# A nanobody against tubulin polymerization-promoting protein family member 3

Let us begin with a tyrosine, set among glutamates on a helix of our target, tubulin polymerization-promoting protein family member 3 from jawed vertebrates. Our binder, a nanobody, was modelled against this ring and the surrounding surface. All structures and binding outcomes here were computed, not measured.

Target sequence: MAENSDITSLEDSFRKFAIYGDTKATGQEMTGKNWSKLCKDCKVNDGKAITGTDVDIVFSKVKAKSARVITYEEFTKALEELSAKRFKGKSKEEAYEAICKLVAGKEPVSAGITV

Starting nanobody: EVQLVESGGGLVQPGRSLTLSCAASGFTVLRRPTGWYRQAPGKQRELVAAIYLSETEYADSVKGRFTISRDNAKNSIYLQMNSLRPEDTALYYCAARSYSYTGGSYWGQGTQVTVSS

Structure prediction before any mutation:
């Protein structure tokens, strides 16, 4: 509907990460593991303003009480909550837009297991 | 529950202005593409304007005359319609993207805009 510059939408990125590593996934929900990978691959987790701990905490905060996954709506809330810390000094709207730009158009990096 | 409530429609003369409002509940307008569609008698429903974050989109027929905006504090979107023409006469709907499995959009009941002398 609204934002459409090409094939690089936030929804598309969510779906690609949500199905990563699982041939039976529908892309409707994202596991904590794939949420953490999204944050790392997209540099939401920059190891400075946002760490892996921040990423894990926000996942637990936005998910449904008994769930192990987040919906797209909860994912956008998680990004919004991280955005204030990731982009200090920006307004709420500007911070959310900035964090969305980190994620939009991204897809999972094919990971080899590092030993 | 998602609800969209339009207001501000009416009868106006050509060349005049109107502002439509859409109050949203059940979701946050900042985090979801939202916009305005219209349907004139005997015609297909068409996109008029949409907004998401800092991005806006307009139908060619309204560019330069209509402006969409968002007020995050009021969880509302607006359509400022300037230089209205008889061709703008339609039922105007507020809509928001649905993220459900089946896709689609949520729709309001519409507000009538009639432009005539």
């Amino acid at each position: 509907m609204a934002e459409n510059s090409d094939i690089t939408s936030l929804e598309d990125s969510f779906r690609k990460f949500a199905i990563y590593g699982d041939t039976k996934a529908t892309g409707q929900e994202m596991t904590g593991k794939n949420w953490s990978k999204l944050c790392k691959d997209c540099k939401v987790n920059d190891g400075k303003a946002i760490t892996g701990t921040d990423v894990d905490i926000v996942f637990s905060k936005v998910k449904a009480k008994s769930a192990r996954v987040i919906t797209y709506e909860e994912f956008t809330k998680a990004l919004e909550e991280l955005s204030a810390k990731r982009f200090k000094g920006k307004s709420k709207e500007e911070a959310y837009e900035a964090i969305c730009k980190l994620v939009a158009g991204k897809e999972p990096v094919s990971a080899g297991i590092t030993v | 529950e998602v609800q969209l409530v339009e207001s501000g429609g009416g009868l106006v003369q050509p060349g005049r202005s109107l502002t439509l409002s859409c109050a949203a509940s059940g979701f946050t307008v900042l985090r979801r593409p939202t916009g305005w569609y219209r349907q004139a008698p005997g015609k297909q429903r068409e996109l008029v304007a949409a907004i998401y974050l800092s991005e806006t989109e307009y139908a060619d027929s309204v560019k330069g005359r209509f402006t969409i905006s968002r007020d995050n504090a009021k969880n509302s979107i607006y359509l400022q319609m300037n230089s209205l023409r008889p061709e703008d006469t339609a039922l105007y709907y507020c809509a928001a993207r649905s993220y459900s499995y089946t896709g689609g959009s949520y729709w309001g009941q519409g507000t009538q805009v009639t432009v005539s002398s």

That tyrosine was the target's Y96. Numbering runs sequentially along each chain, without an antibody scheme. Each design was built on the best one so far, which we will call the baseline.

## CDR1 and CDR3 along the target's helices

We start in CDR1 with L30I and P33D. L30 had rested on the target's E93 and Y96, and P33 on its M1. Following these substitutions, the nanobody was predicted to bind far more weakly. No reliable pose emerged. Altered branching or a new negative charge might have disturbed the loop, but we cannot separate the two.

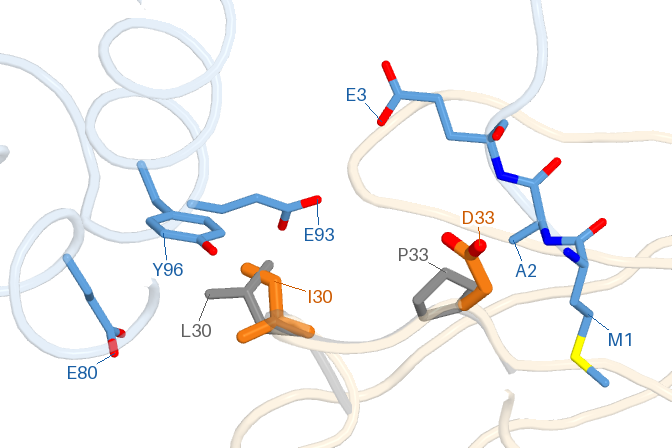
L30I and P33D are laid onto the baseline pose near target M1, E93 and Y96, with old side chains gray, new ones orange and target residues blue. The close-ups each come from a single predicted structure, whose polar contacts are dashed; the discussion ignores those that don't recur across predictions.

Y99N, in CDR3, replaced a ring that lay against target Y72. In silico, this variant's affinity declined relative to the baseline. Its placement was uncertain, though asparagine plausibly offered too little surface to stand in for tyrosine.

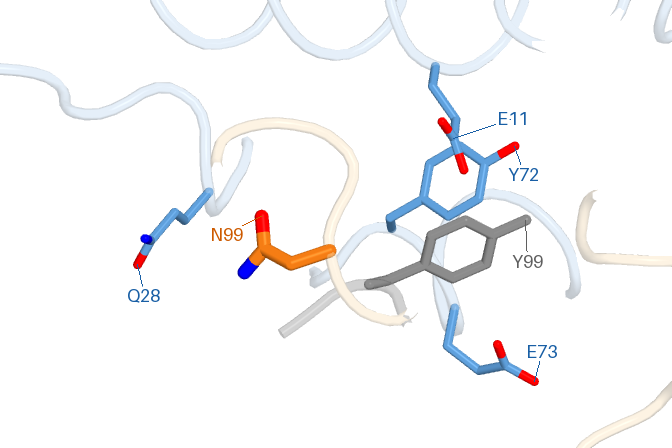
Y99N is shown with target E11, Q28, Y72 and E73.

R31L and G35I came together in CDR1. R31 had formed salt bridges with the target's E73 and E80, hydrogen-bonded to its T76, and lain against its T76, K77, E80 and Y96. G35 only grazed target M1. The predicted effect on binding was negative, and the complex could not be modelled reliably. Losing arginine's charge was a likely cost, although the added bulk at position 35 may have contributed.

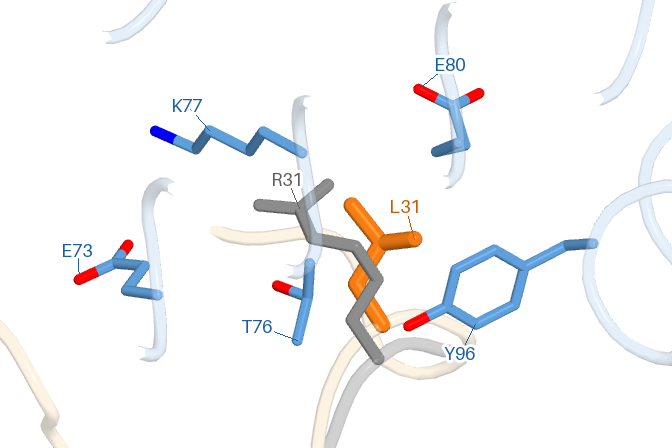
R31L is shown with target E73, T76, E80 and Y96.

## CDR2 and its neighboring loops

E55R reversed the charge of a CDR2 residue with no consistent target contact. In the model, it made the nanobody superior to the baseline at binding, and it was carried forward. R55 only brushed the target's E3 and S5, so the gain may have come from general electrostatic attraction to this acidic region.

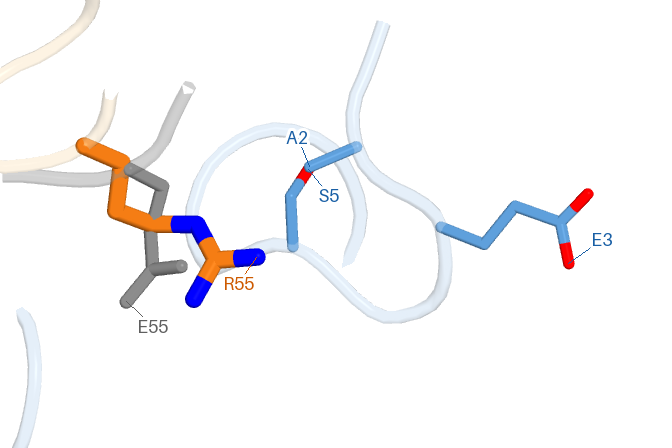
E55R is shown with target A2, E3 and S5.

R32Q changed a CDR1 arginine that was salt-bridged to target E73. This design was predicted to be less able to bind. Glutamine scarcely reached that glutamate, suggesting that a neutral polar group could not replace the charge pair.

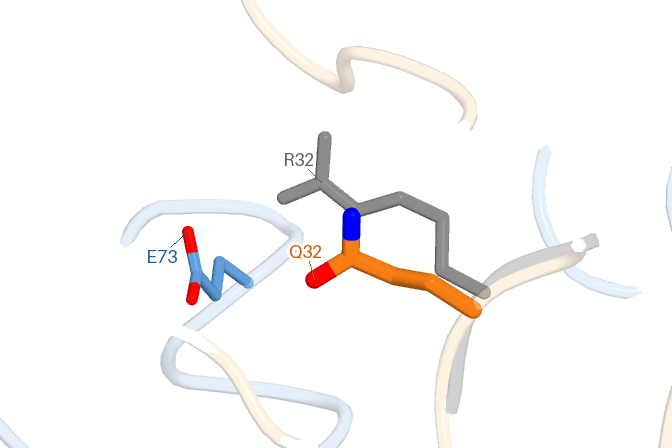
R32Q is shown with target E73.

Next came R31T with L53R. R31 had engaged the target's T76, K77, E80 and Y96, while L53 in CDR2 leaned on its Y96 and E97. Our model estimated that the pair greatly diminished binding, and it gave no dependable pose. Both substitutions altered residues around the target's tyrosine, and either could have been responsible.

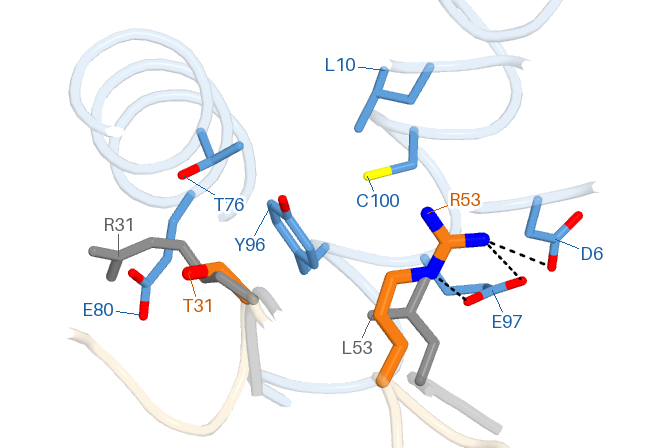
R31T and L53R are shown with target T76, E80, Y96 and E97.

Y52I and Y99A replaced a CDR2 ring touching target I7 and a CDR3 ring touching target E11 and Y72. Following these substitutions, predicted binding was weaker. I52 still met target I7 and added N4, and the binder's L53 also reached I7, but A99 had no lasting contact. That pointed toward position 99, in line with Y99N, without isolating it.

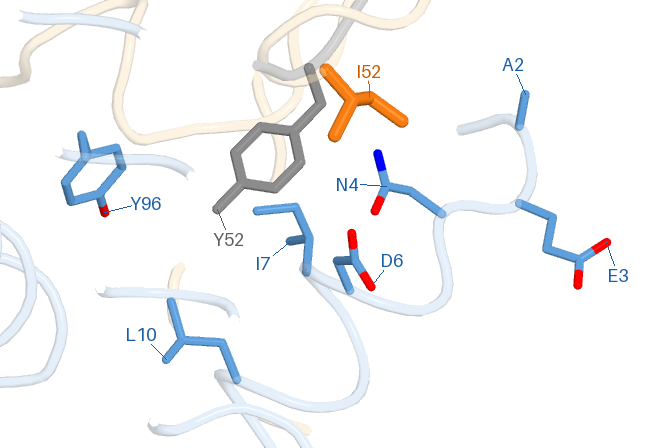
Y52I is shown with target N4 and I7.

E57W changed a CDR2 glutamate that lay against the target's M1 and A2 and hydrogen-bonded to their backbone. In silico, affinity improved, and this design became the baseline, now carrying R55 and W57. The tryptophan settled on target I7. A nonpolar contact on a helix was perhaps worth more than hydrogen bonds to a presumably mobile chain end.

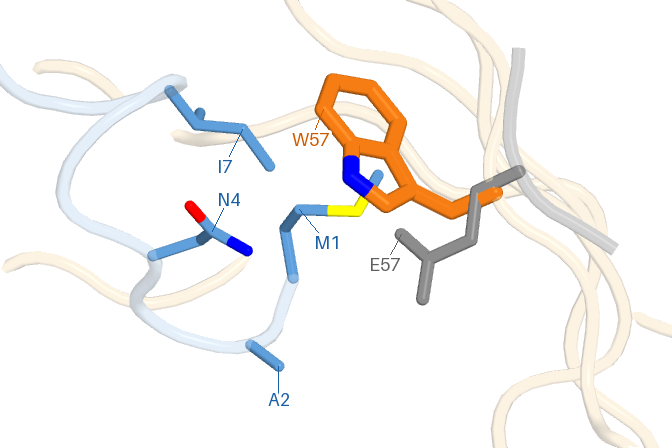
E57W is shown with target M1, A2, N4 and I7.

S54R lengthened a CDR2 residue that hydrogen-bonded to target E97. The computed effect on binding was negative. R54 formed salt bridges with the target's E94 and E97 and pressed on its E93, but the binder's framework N72 lost its hydrogen bond to E93. Those contacts did not clearly explain the result, though arginine may have crowded a spot suited to serine.

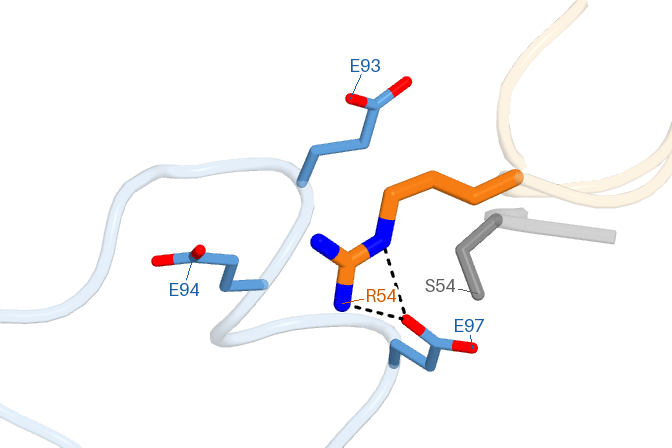
S54R is shown with target E93, E94 and E97.

## CDR3 and the loops across the site

R31Y was paired with Y101N. R31 had held its network around target E73 and E80, and Y101 in CDR3 touched target Q28. As modelled, the pair left the nanobody far inferior to the baseline, with no trustworthy pose. Lost salt bridges, lost aromatic surface or both could have accounted for it.

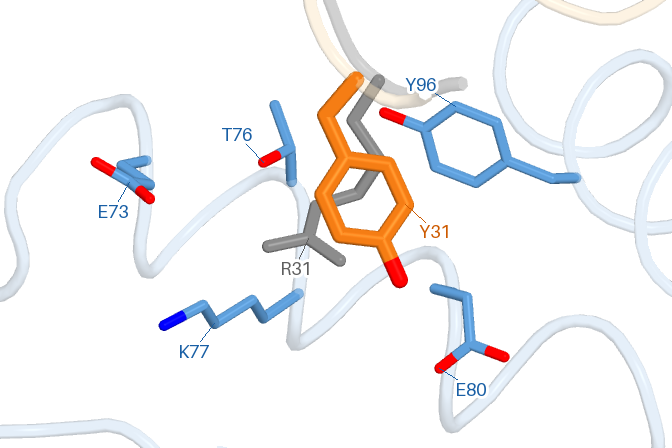
R31Y is shown with target E73, T76, E80 and Y96.

Then came L53K with R97M. L53 had sat against target Y96 and E97, while R97 in CDR3 formed salt bridges with target E3 and E11. This design was predicted to be far less able to bind, and its position remained unresolved. It put a charge at a packing position and removed one from a salt-bridging position, either of which might have hurt.

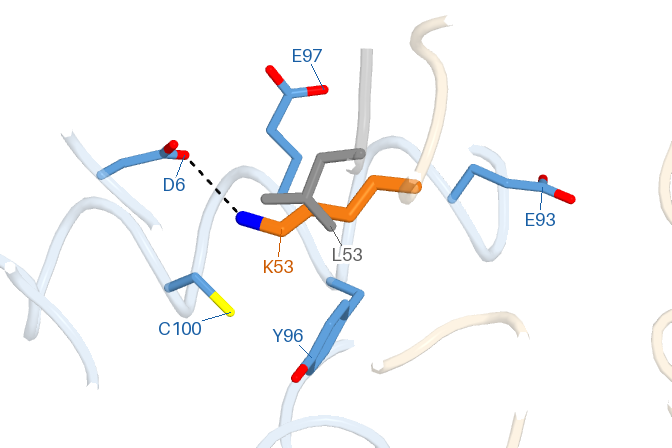
L53K is shown with target E93, Y96 and E97.

## Facing the target's N-terminal helix and beyond

R55F revisited CDR2, where R55 by now lay against target D6 and formed a salt bridge with it. Our model estimated that this sharply diminished binding. F55 found no stable partner, and the binder's R97 lost its bridge to target E3, although L53 gained contact with target C100. Arginine had outperformed both glutamate and phenylalanine here, so positive charge seemed to matter more than bulk.

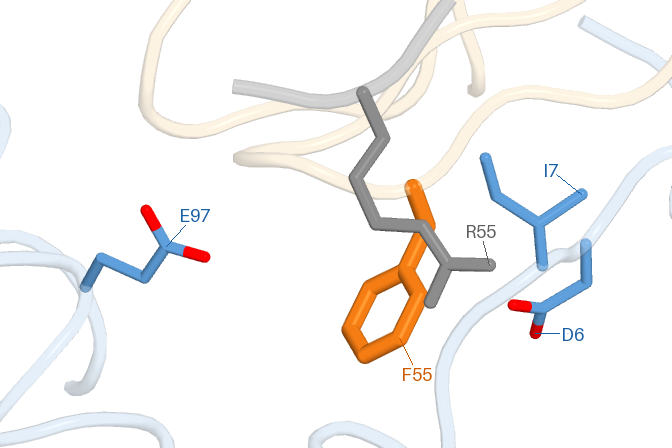
R55F is shown with target D6, I7 and E97.

R97K exchanged one positive residue for another at the CDR3 position bridging target E3 and E11. Following this substitution, the nanobody was predicted to bind more weakly. Lysine kept only the E11 bridge, while the binder's W57 left target I7 and its N72 lost the bond to target E93. Arginine's longer reach and broader charged head probably mattered.

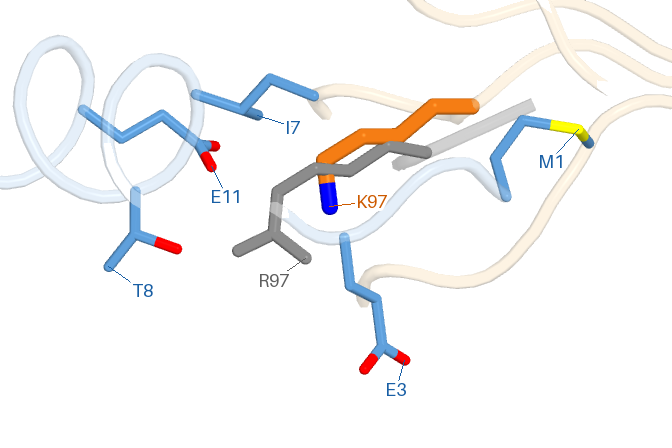
R97K is shown with target E3, I7 and E11.

R97Y put a ring in place of that same bridging arginine. In silico, affinity declined steeply relative to the baseline. Tyrosine touched target E11 and hydrogen-bonded to it, but the salt bridges were gone, and W57 again left target I7. A neutral hydrogen bond was apparently a poor substitute for charge pairing.

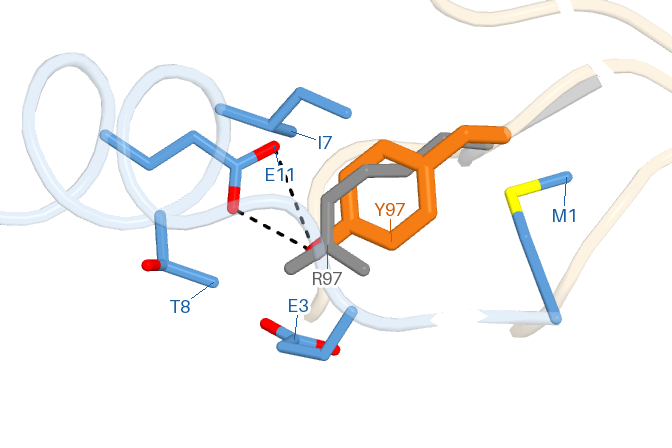
R97Y is shown with target E3, I7 and E11.

T28S and S100H changed a CDR1 residue that skimmed target E73 and a CDR3 residue with no regular contact. The predicted effect on binding was positive, and both entered the baseline. S28 still only skimmed E73, while H100 made a backbone hydrogen bond to target E11. Nearby, the binder's Y99 gained contact with target F14 and a hydrogen bond to the backbone of target G27, and Y101 gained one to target D12.

In exchange, R55 and Y101 stopped packing against target D6 and Q28 respectively, and N72 lost its bond to target E93. Histidine may have reseated CDR3, but neither substitution was tested alone.

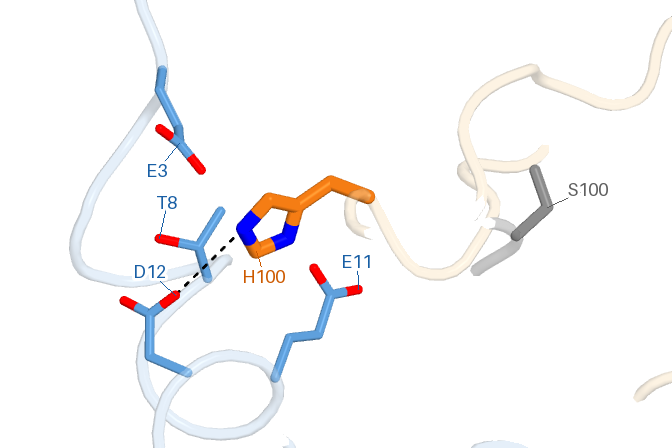
S100H is shown with target T8, E11 and D12, with the old binder laid onto the new pose.

R97I replaced an arginine that now lay on target I7 and bridged to target E11. In predicted binding, it made the nanobody far inferior to the baseline. I97 held no persistent contact, and the pose shifted. R55 regained its packing against target D6, but Y99 and Y101 lost their new contacts. A short, nonpolar side chain presumably could not anchor CDR3.

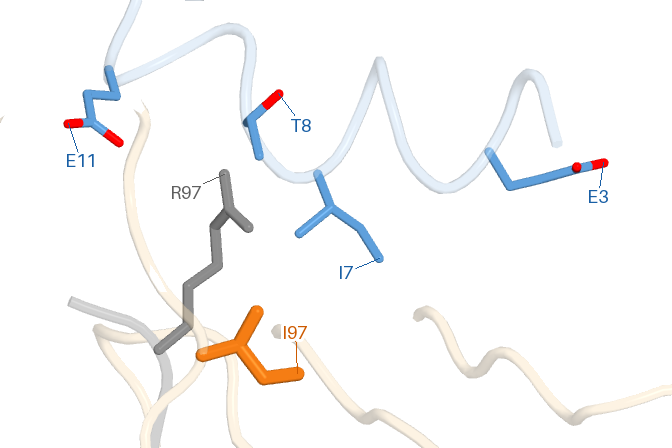
R97I is shown with target I7, T8 and E11.

R31V and L53W changed the arginine bridging target E73 and E80 and the leucine against target Y96 and E97. This design was expected to be far less able to bind, and no convincing pose was found. Valine lacked arginine's charge and reach, and tryptophan may have been too large, but their shares remained unknown.

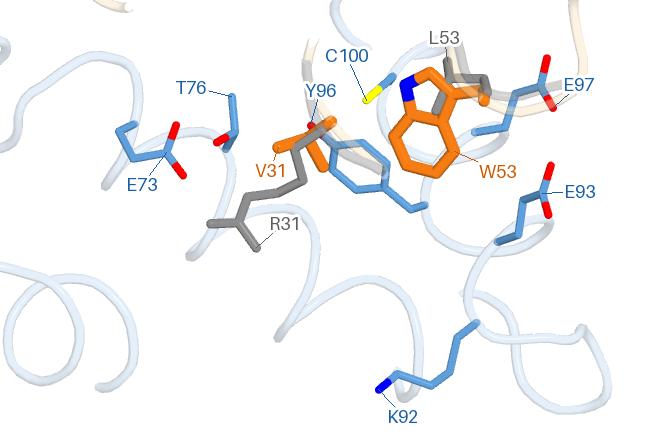
R31V and L53W are laid onto the baseline pose near target E73, Y96 and E97.

R97K was tried again, now on the baseline containing H100, where R97 met target I7 and E11. Our model estimated that it diminished binding. Lysine kept the I7 contact but lost the salt bridge. The binder's Y99 lost target F14 and G27, and H100 lost its bond to target E11. New contacts from R55 to target N4 and from Y101 to target Q28 evidently did not compensate. Again, charge alone seemed insufficient.

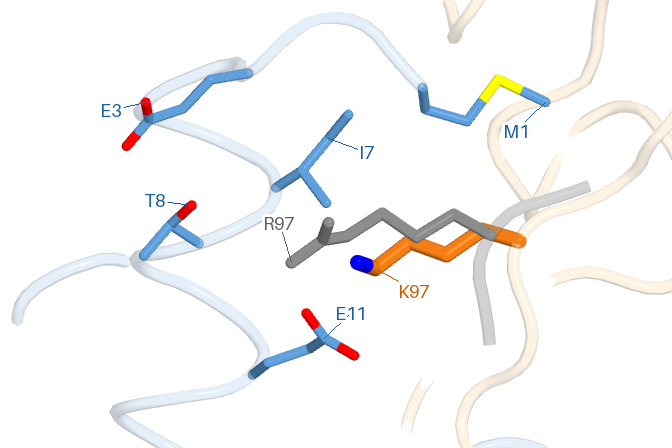
R97K is shown with target I7, T8 and E11.

## The whole interface

The best design carried T28S, E55R, E57W and S100H. It was predicted to bind far better than the start, with moderate confidence in its modelled interface.

Its sequence: EVQLVESGGGLVQPGRSLTLSCAASGFSVLRRPTGWYRQAPGKQRELVAAIYLSRTWYADSVKGRFTISRDNAKNSIYLQMNSLRPEDTALYYCAARSYHYTGGSYWGQGTQVTVSS

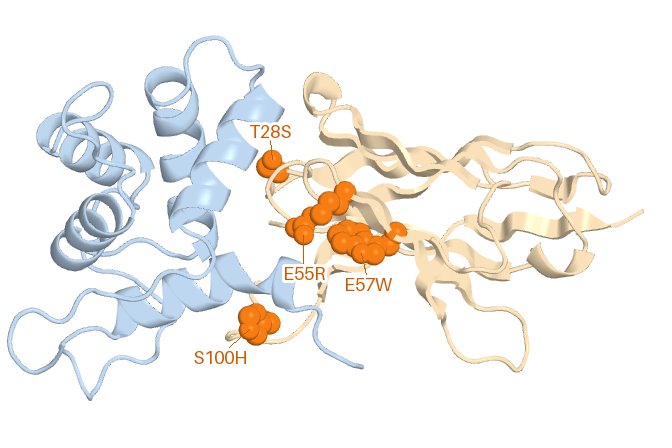
The final complex is shown with the target pale blue, the binder pale orange and side chains that differ from the start as orange spheres.

So what did this target want? The predictions favored arginines facing its acidic residues: binder R97 at target E11, R55 at D6 and R32 at E73, each supported by single substitutions. R31, spanning target E73 to E80, also appeared central, although it was only ever changed alongside another residue.

Among those charges, the predictions favored nonpolar and aromatic packing, with binder W57 on target I7 and Y99 against target F14 and Y72. On less direct evidence, they also favored L30 and L53 around target Y96, and H100 and Y101 beside target E11 and D12. Binder position 54 did better with a small hydrogen-bonding serine.

The changes to avoid, by these predictions, were neutralizing the interface arginines, shrinking Y99, treating lysine as equivalent to R97, and assuming that every nearby glutamate called for another arginine.